The target is a DUF4259 domain-containing protein from Sphingomonadales, possibly a single domain of it.

Target sequence: MGAWGSKFDENDDAADWLDEFESSPNWLSVDAALDLGEDYVEAPEASIVLAACEVVAAGLGNASPQLSETVVAWAKANSTDAAQRKSAAKHAAERVRDDSELQELWSEAEEFSEWQRHVDETISRL

Starting nanobody, numbered sequentially along its chain: QVQLQESGGGLVQAGGSLRLSCAASGSEFYAYNMGWYRQAPGKQREFVAISMFGFRRVAGSVKGRFTISRDNAKNTVYLQMNSLEPEDTAVYYCNVALGYNEYWGQGTQVTVSA

All structures and binding effects described here were computed rather than measured, so however plausible, they remain predictions.

## Round 1

Asn33→Pro in CDR1 and Ile50→Met in CDR2 had a negative predicted effect. Pro33 added contact with target Leu28, but Met50 lost Ile50's packing against target Ala32. In CDR3, Gly99 and Tyr100 also lost their hydrogen bonds to the target. Neither edit was kept.

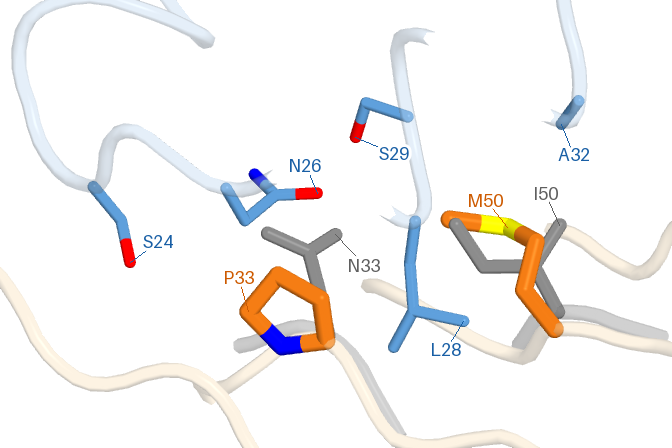
Asn33→Pro and Ile50→Met near target Asn26, Leu28 and Ala32, with old side chains gray, new ones orange and target residues blue. Only one of the repeated predictions is pictured each time, with dashes for its possible hydrogen bonds; only those that persist from model to model count as bonds in the text.

## Round 2

Gly99→Tyr and Tyr100→Leu, both in CDR3, were predicted to be strongly deleterious. The backbone hydrogen bond from position 99 to target Ser24 survived. However, where Tyr100 had bonded to the target's Glu22 backbone and lain against Pro25, Thr70 and Trp74, leucine reached only Pro25. Either edit could have been responsible.

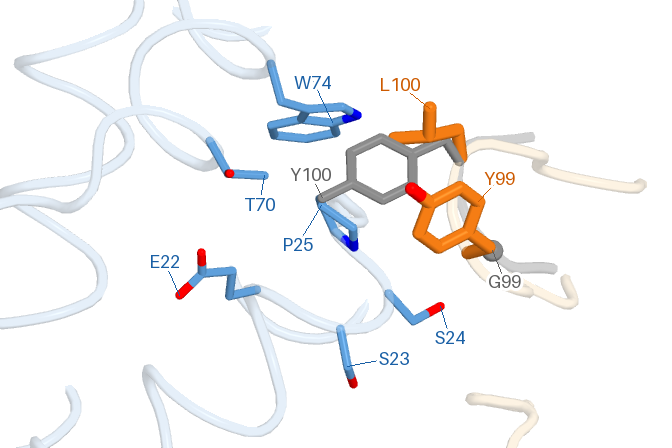
Gly99→Tyr and Tyr100→Leu beside target Glu22, Ser24, Pro25, Thr70 and Trp74.

## Round 3

Leu98→Asn in CDR3 was far inferior by the score. Leucine had only grazed target Ser24, and Asn98 bonded to it through its backbone. Yet binder Tyr37 and Tyr100 each lost a hydrogen bond, and Ala97 left target Asn26. A residue with little target contact may still shape its loop.

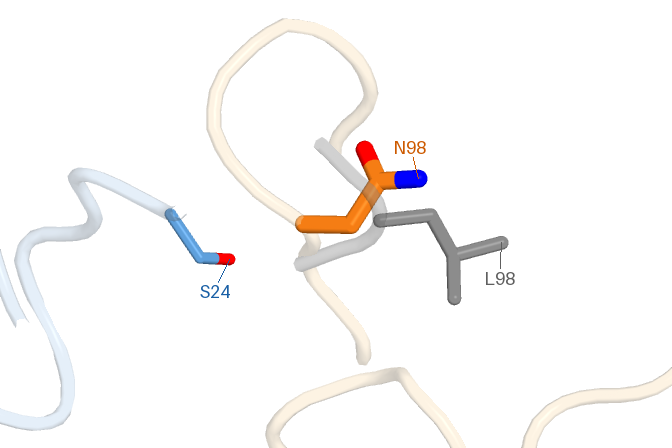
Leu98→Asn next to target Ser24.

## Round 4

The predicted effect of Tyr100→Pro was strongly negative. Proline retained none of the tyrosine's contacts, and binder Asn33 came away from target Asn26. Because proline restricts the backbone and lacks an amide hydrogen, it may have distorted CDR3.

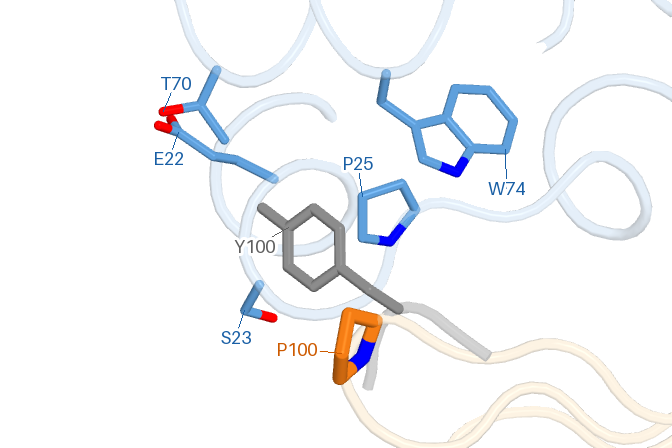
Tyr100→Pro with target Glu22, Pro25, Thr70 and Trp74.

## Round 5

Arg57→Lys in CDR2 was predicted to be beneficial, and this design became the current lead. Arginine had merely brushed target Ala32 and Glu45. Lysine packed against Ala32, hydrogen-bonded to the target backbone at Ala32 and Asp35, and formed a salt bridge with Glu45. The charge was unchanged, so its compact amino group probably fitted among these acceptors better than arginine's broad tip.

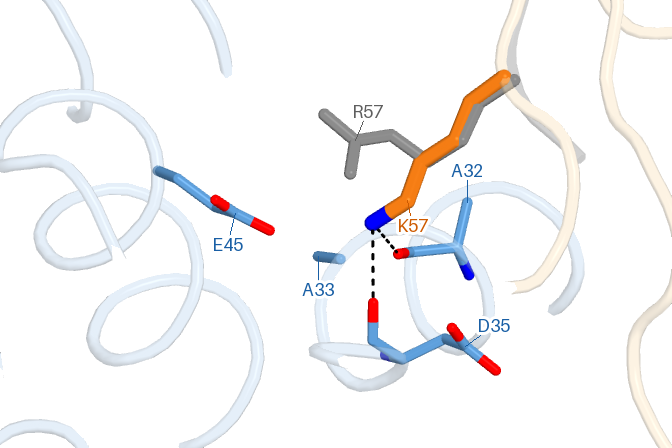
Arg57→Lys among target Ala32, Asp35 and Glu45.

## Round 6

Phe53→Tyr in CDR2 with Ala97→Glu in CDR3 fell far below the current lead by the score. Position 53 lost its faint contact with target Glu20. Glu97 traded packing on target Asn26 for a hydrogen bond to Ser24, while binder Tyr100 lost its bond to Glu22. Added negative charge may suit this acidic target poorly, though it was not tested alone.

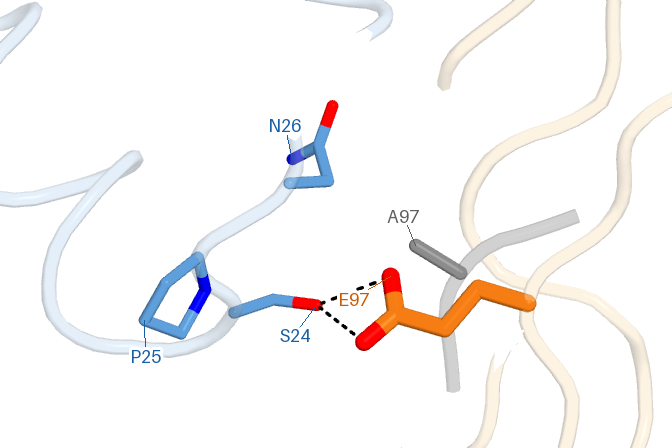
Ala97→Glu near target Ser24, Pro25 and Asn26.

## Round 7

For the CDR1 edits Asn33→Tyr and Gly35→Trp, the predicted effect was strongly negative. Asn33 had rested on target Asn26, and Gly35 had lain just within reach of target Leu28. With two large rings there, the binder could not be placed reliably. Crowding is a plausible cause.

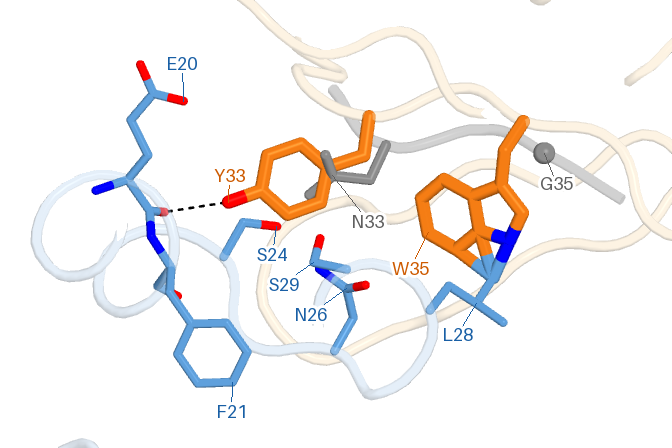
Asn33→Tyr and Gly35→Trp with target Ser24, Asn26 and Leu28.

## Round 8

Gly35→Lys, together with Ala59→Gly in CDR2, was predicted to be highly deleterious. The binder adopted a different orientation, in which Lys35 formed a salt bridge with target Glu45 and position 59 no longer touched target Asp35. As in round 7, the original arrangement may have lacked room for a large residue at binder position 35.

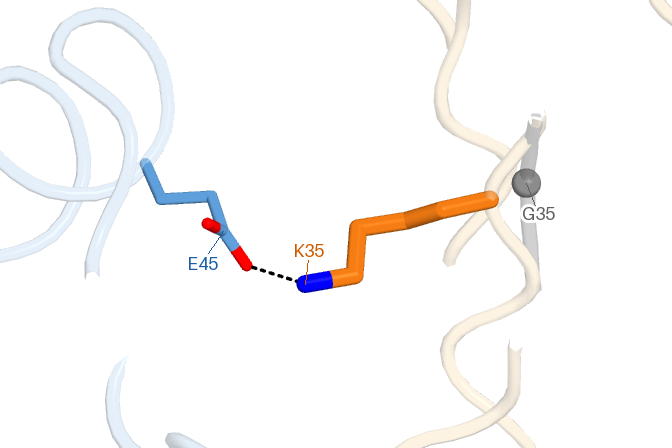
Gly35→Lys and target Glu45, with the old binder laid onto the new pose.

## Round 9

Ala59→Asn was inferior by the score. Asparagine turned a marginal contact with target Asp35 into a hydrogen bond, but binder Met52 lost its packing on target Glu20. An exposed hydrogen bond competes with water, so it may have been poor compensation.

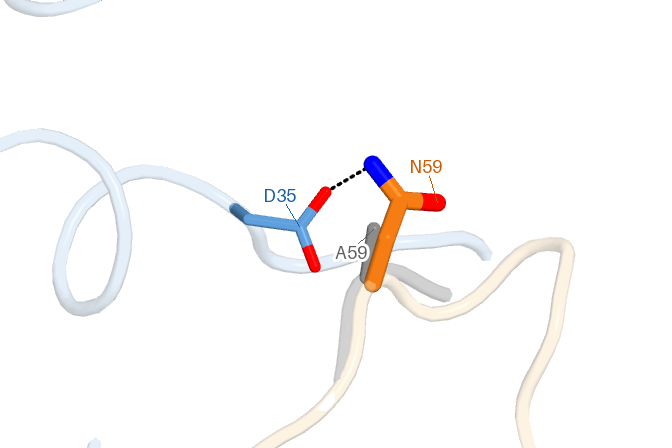
Ala59→Asn beside target Asp35.

## Round 10

Phe53→Tyr and Lys57→Phe had a large negative predicted effect. Phe57 still touched target Ala32 but could form neither lysine's hydrogen bonds nor its salt bridge, and binder Ile50 lost contact with Ala32. New bonds appeared, including from the binder backbone at 53 and 54 to target Glu20, while binder Arg45 approached the similarly charged target Arg85. Losing lysine probably mattered, although Tyr53 had also featured in round 6.

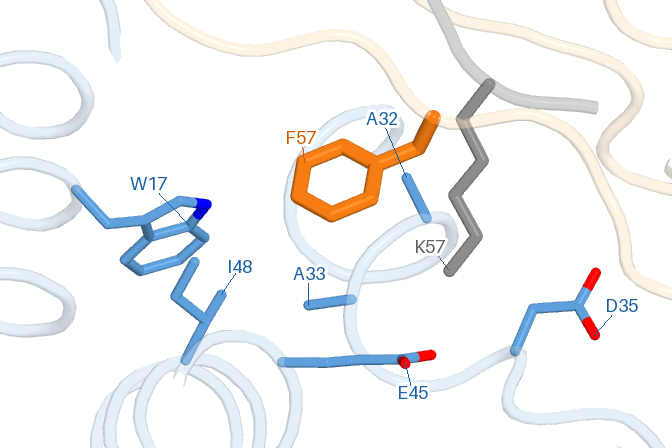
Lys57→Phe near target Ala32, Asp35 and Glu45.

## Round 11

Tyr100→Trp was predicted to be neutral, so tyrosine stayed. The larger ring preserved packing on target Pro25, Thr70 and Trp74 and added Ala73, but gave up the hydrogen bond to Glu22. Gain and loss may have cancelled.

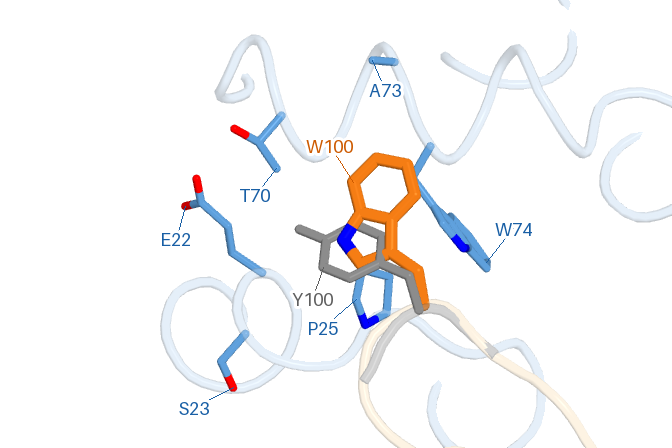
Tyr100→Trp against target Pro25, Thr70, Ala73 and Trp74.

## Round 12

With Gly99→Thr, the predicted effect was negative. Glycine's backbone bond to target Ser24 disappeared, binder Tyr100 lost its hold on target Glu22 and Pro25, and binder Asn33 left Asn26. Threonine branches close to the backbone and may have disfavored the loop shape that glycine allowed.

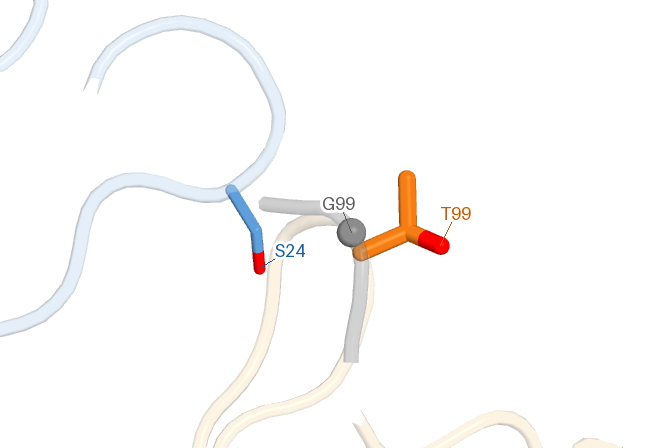
Gly99→Thr next to target Ser24.

## Round 13

Tyr100→Gly was about level with the current lead by the score, and was not adopted. Gly100 only skimmed target Ser24 and Trp74's packing partner was gone, as was binder Gly99's hydrogen bond. The contacts do not explain this tolerance. The ring was evidently dispensable, which suggests that proline's cost in round 4 came from backbone constraint.

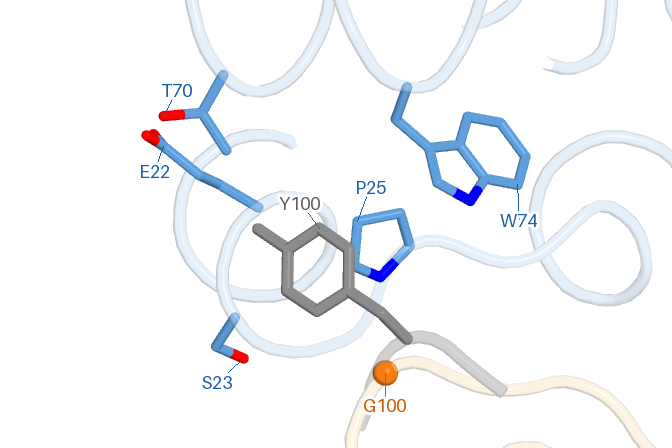
Tyr100→Gly with target Glu22, Pro25, Thr70 and Trp74.

## Round 14

Asn33→Pro with the CDR3 edit Asn101→Gln was predicted to be neutral, and neither was retained. Pro33 rested on target Asn26 as asparagine had, and position 101 remained without a lasting contact. Binder Asn95 gained packing on target Leu28, while Lys57 lost its salt bridge. Proline's tolerance here points toward Met50 as the likelier problem in round 1.

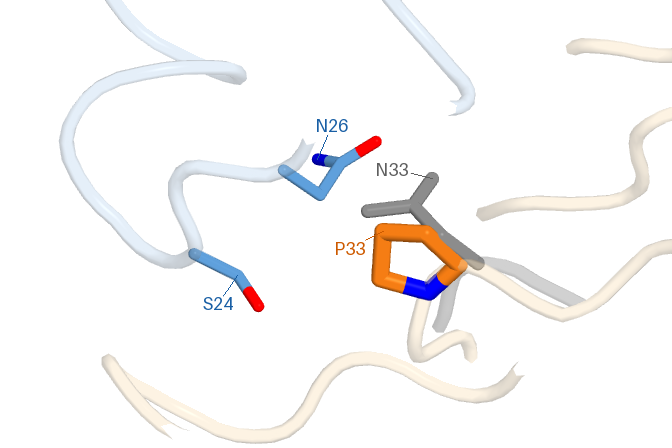
Asn33→Pro beside target Ser24 and Asn26.

## Round 15

Tyr32→Asn in CDR1 and Arg56→Thr in CDR2 were superior by the score, and both entered the current lead. Tyr32 had been barely in contact with target Glu20, whereas Asn32 hydrogen-bonded to it, an amide being a suitable donor for a carboxylate. Position 56 had no stable contact before or after, and binder Asn33 and Met52 lost some packing. The new bond is an appealing explanation, but neither edit was tested separately.

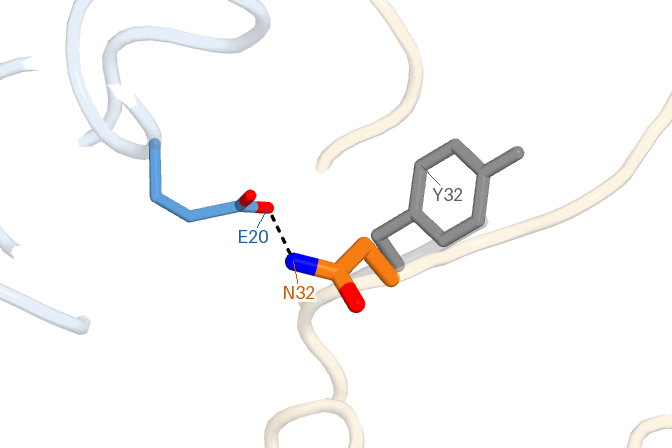
Tyr32→Asn with target Glu20.

## Round 16

Lys57→Tyr was predicted to be deleterious. Tyrosine packed on target Ala32 and Asp35 and bonded to both the backbone and side chain of Asp35. However, the bond to Ala32's backbone vanished, and binder Phe47 and Ile50 each lost a packing contact. Despite gains elsewhere, a neutral ring seemed a poorer match for this acidic patch than a slender cation.

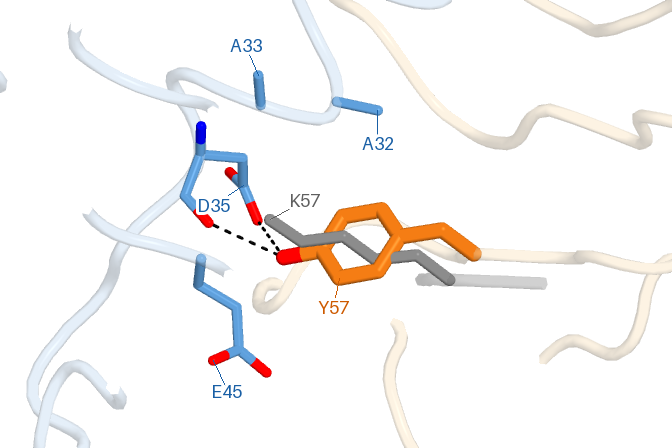
Lys57→Tyr near target Ala32, Asp35 and Glu45.

## Round 17

Ile50→Asp with Tyr100→Gly had a strongly negative predicted effect. Asp50 still touched target Leu28 and Ala32 but lost Ser29, and Gly100 gave up the tyrosine's packing and hydrogen bond. Binder Asn33 gained bonds to target Asn26 and Ser29. Since Gly100 had been tolerated in an earlier lead, the likelier cause was a charge pressed against nonpolar side chains.

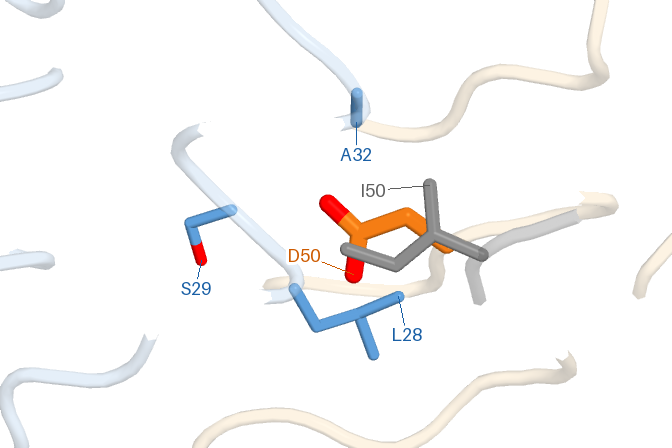
Ile50→Asp against target Leu28, Ser29 and Ala32.

## Round 18

Asn33→Val was predicted to be neutral and was left out. Valine packed against target Asn26 and Leu28, which asparagine now only grazed, and binder Asn95 also reached Leu28. This extra packing apparently counted for little.

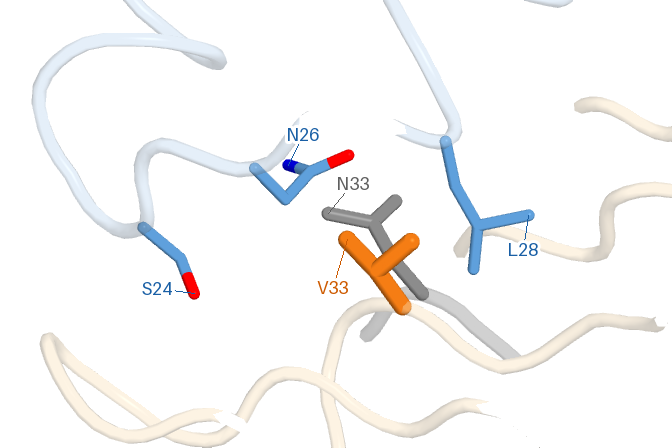
Asn33→Val near target Ser24, Asn26 and Leu28.

## Round 19

Ala97→Asn made no appreciable difference to the score, so alanine remained. Both residues packed on target Asn26, which may explain the tolerance. Binder Asn32 gained a hydrogen bond and packing with target Ser24, without any predicted benefit.

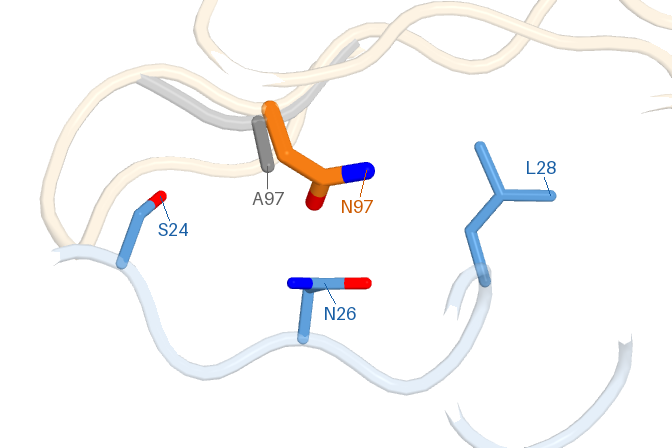
Ala97→Asn with target Ser24, Asn26 and Leu28.

## The final design

The best design overall came from round 15 and carried Tyr32→Asn, Arg56→Thr and Arg57→Lys. It was far superior to the start by the score, and its interface was predicted with confidence.

Final sequence: QVQLQESGGGLVQAGGSLRLSCAASGSEFYANNMGWYRQAPGKQREFVAISMFGFTKVAGSVKGRFTISRDNAKNTVYLQMNSLEPEDTAVYYCNVALGYNEYWGQGTQVTVSA

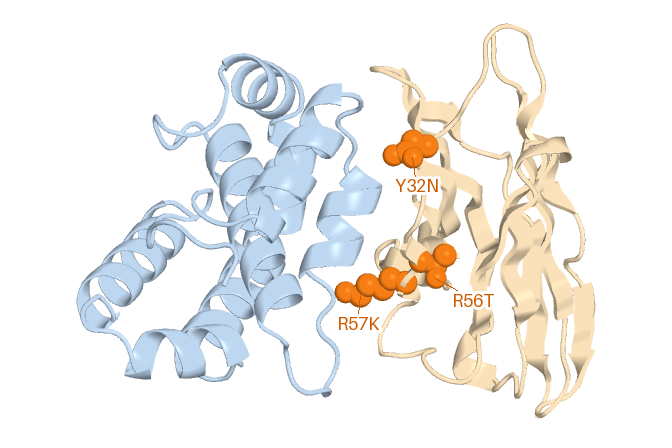
The final complex, with the target pale blue, the binder pale orange and side chains that differ from the start as orange spheres.

## What the predictions favor

The modelled interface centered on the target's Leu28 to Asp35 stretch. Framework residues Tyr37 and Phe47 covered it, with Tyr37 bonding to target Asp31 and the Leu28 backbone. Binder Gly60 bonded to target Asp35, and Lys63 paired with Asp39. These four binder positions were never edited, so their importance is inferred from contacts alone.

The predictions favor a hydrophobic isoleucine at binder position 50, against target Leu28 and Ala32. At 57 they favor lysine over arginine or an aromatic ring, probably for its fit and its bonds to the target backbone, since the final design lacked the Glu45 salt bridge. They also favor Asn32, facing target Glu20, in combination with Thr56.

In CDR3, the predictions favor keeping Leu98 and Gly99, with the latter bonded to target Ser24. Position 100 accepted tyrosine, tryptophan or glycine, but proline is best avoided. Modestly sized neutral residues were tolerated at 33 and 97. Bulk at 35, acids at 50 or 97, and tyrosine at 53 appeared only in poorly scoring pairs and deserve caution. Throughout, a new hydrogen bond or salt bridge often brought no predicted gain when existing contacts were lost with it.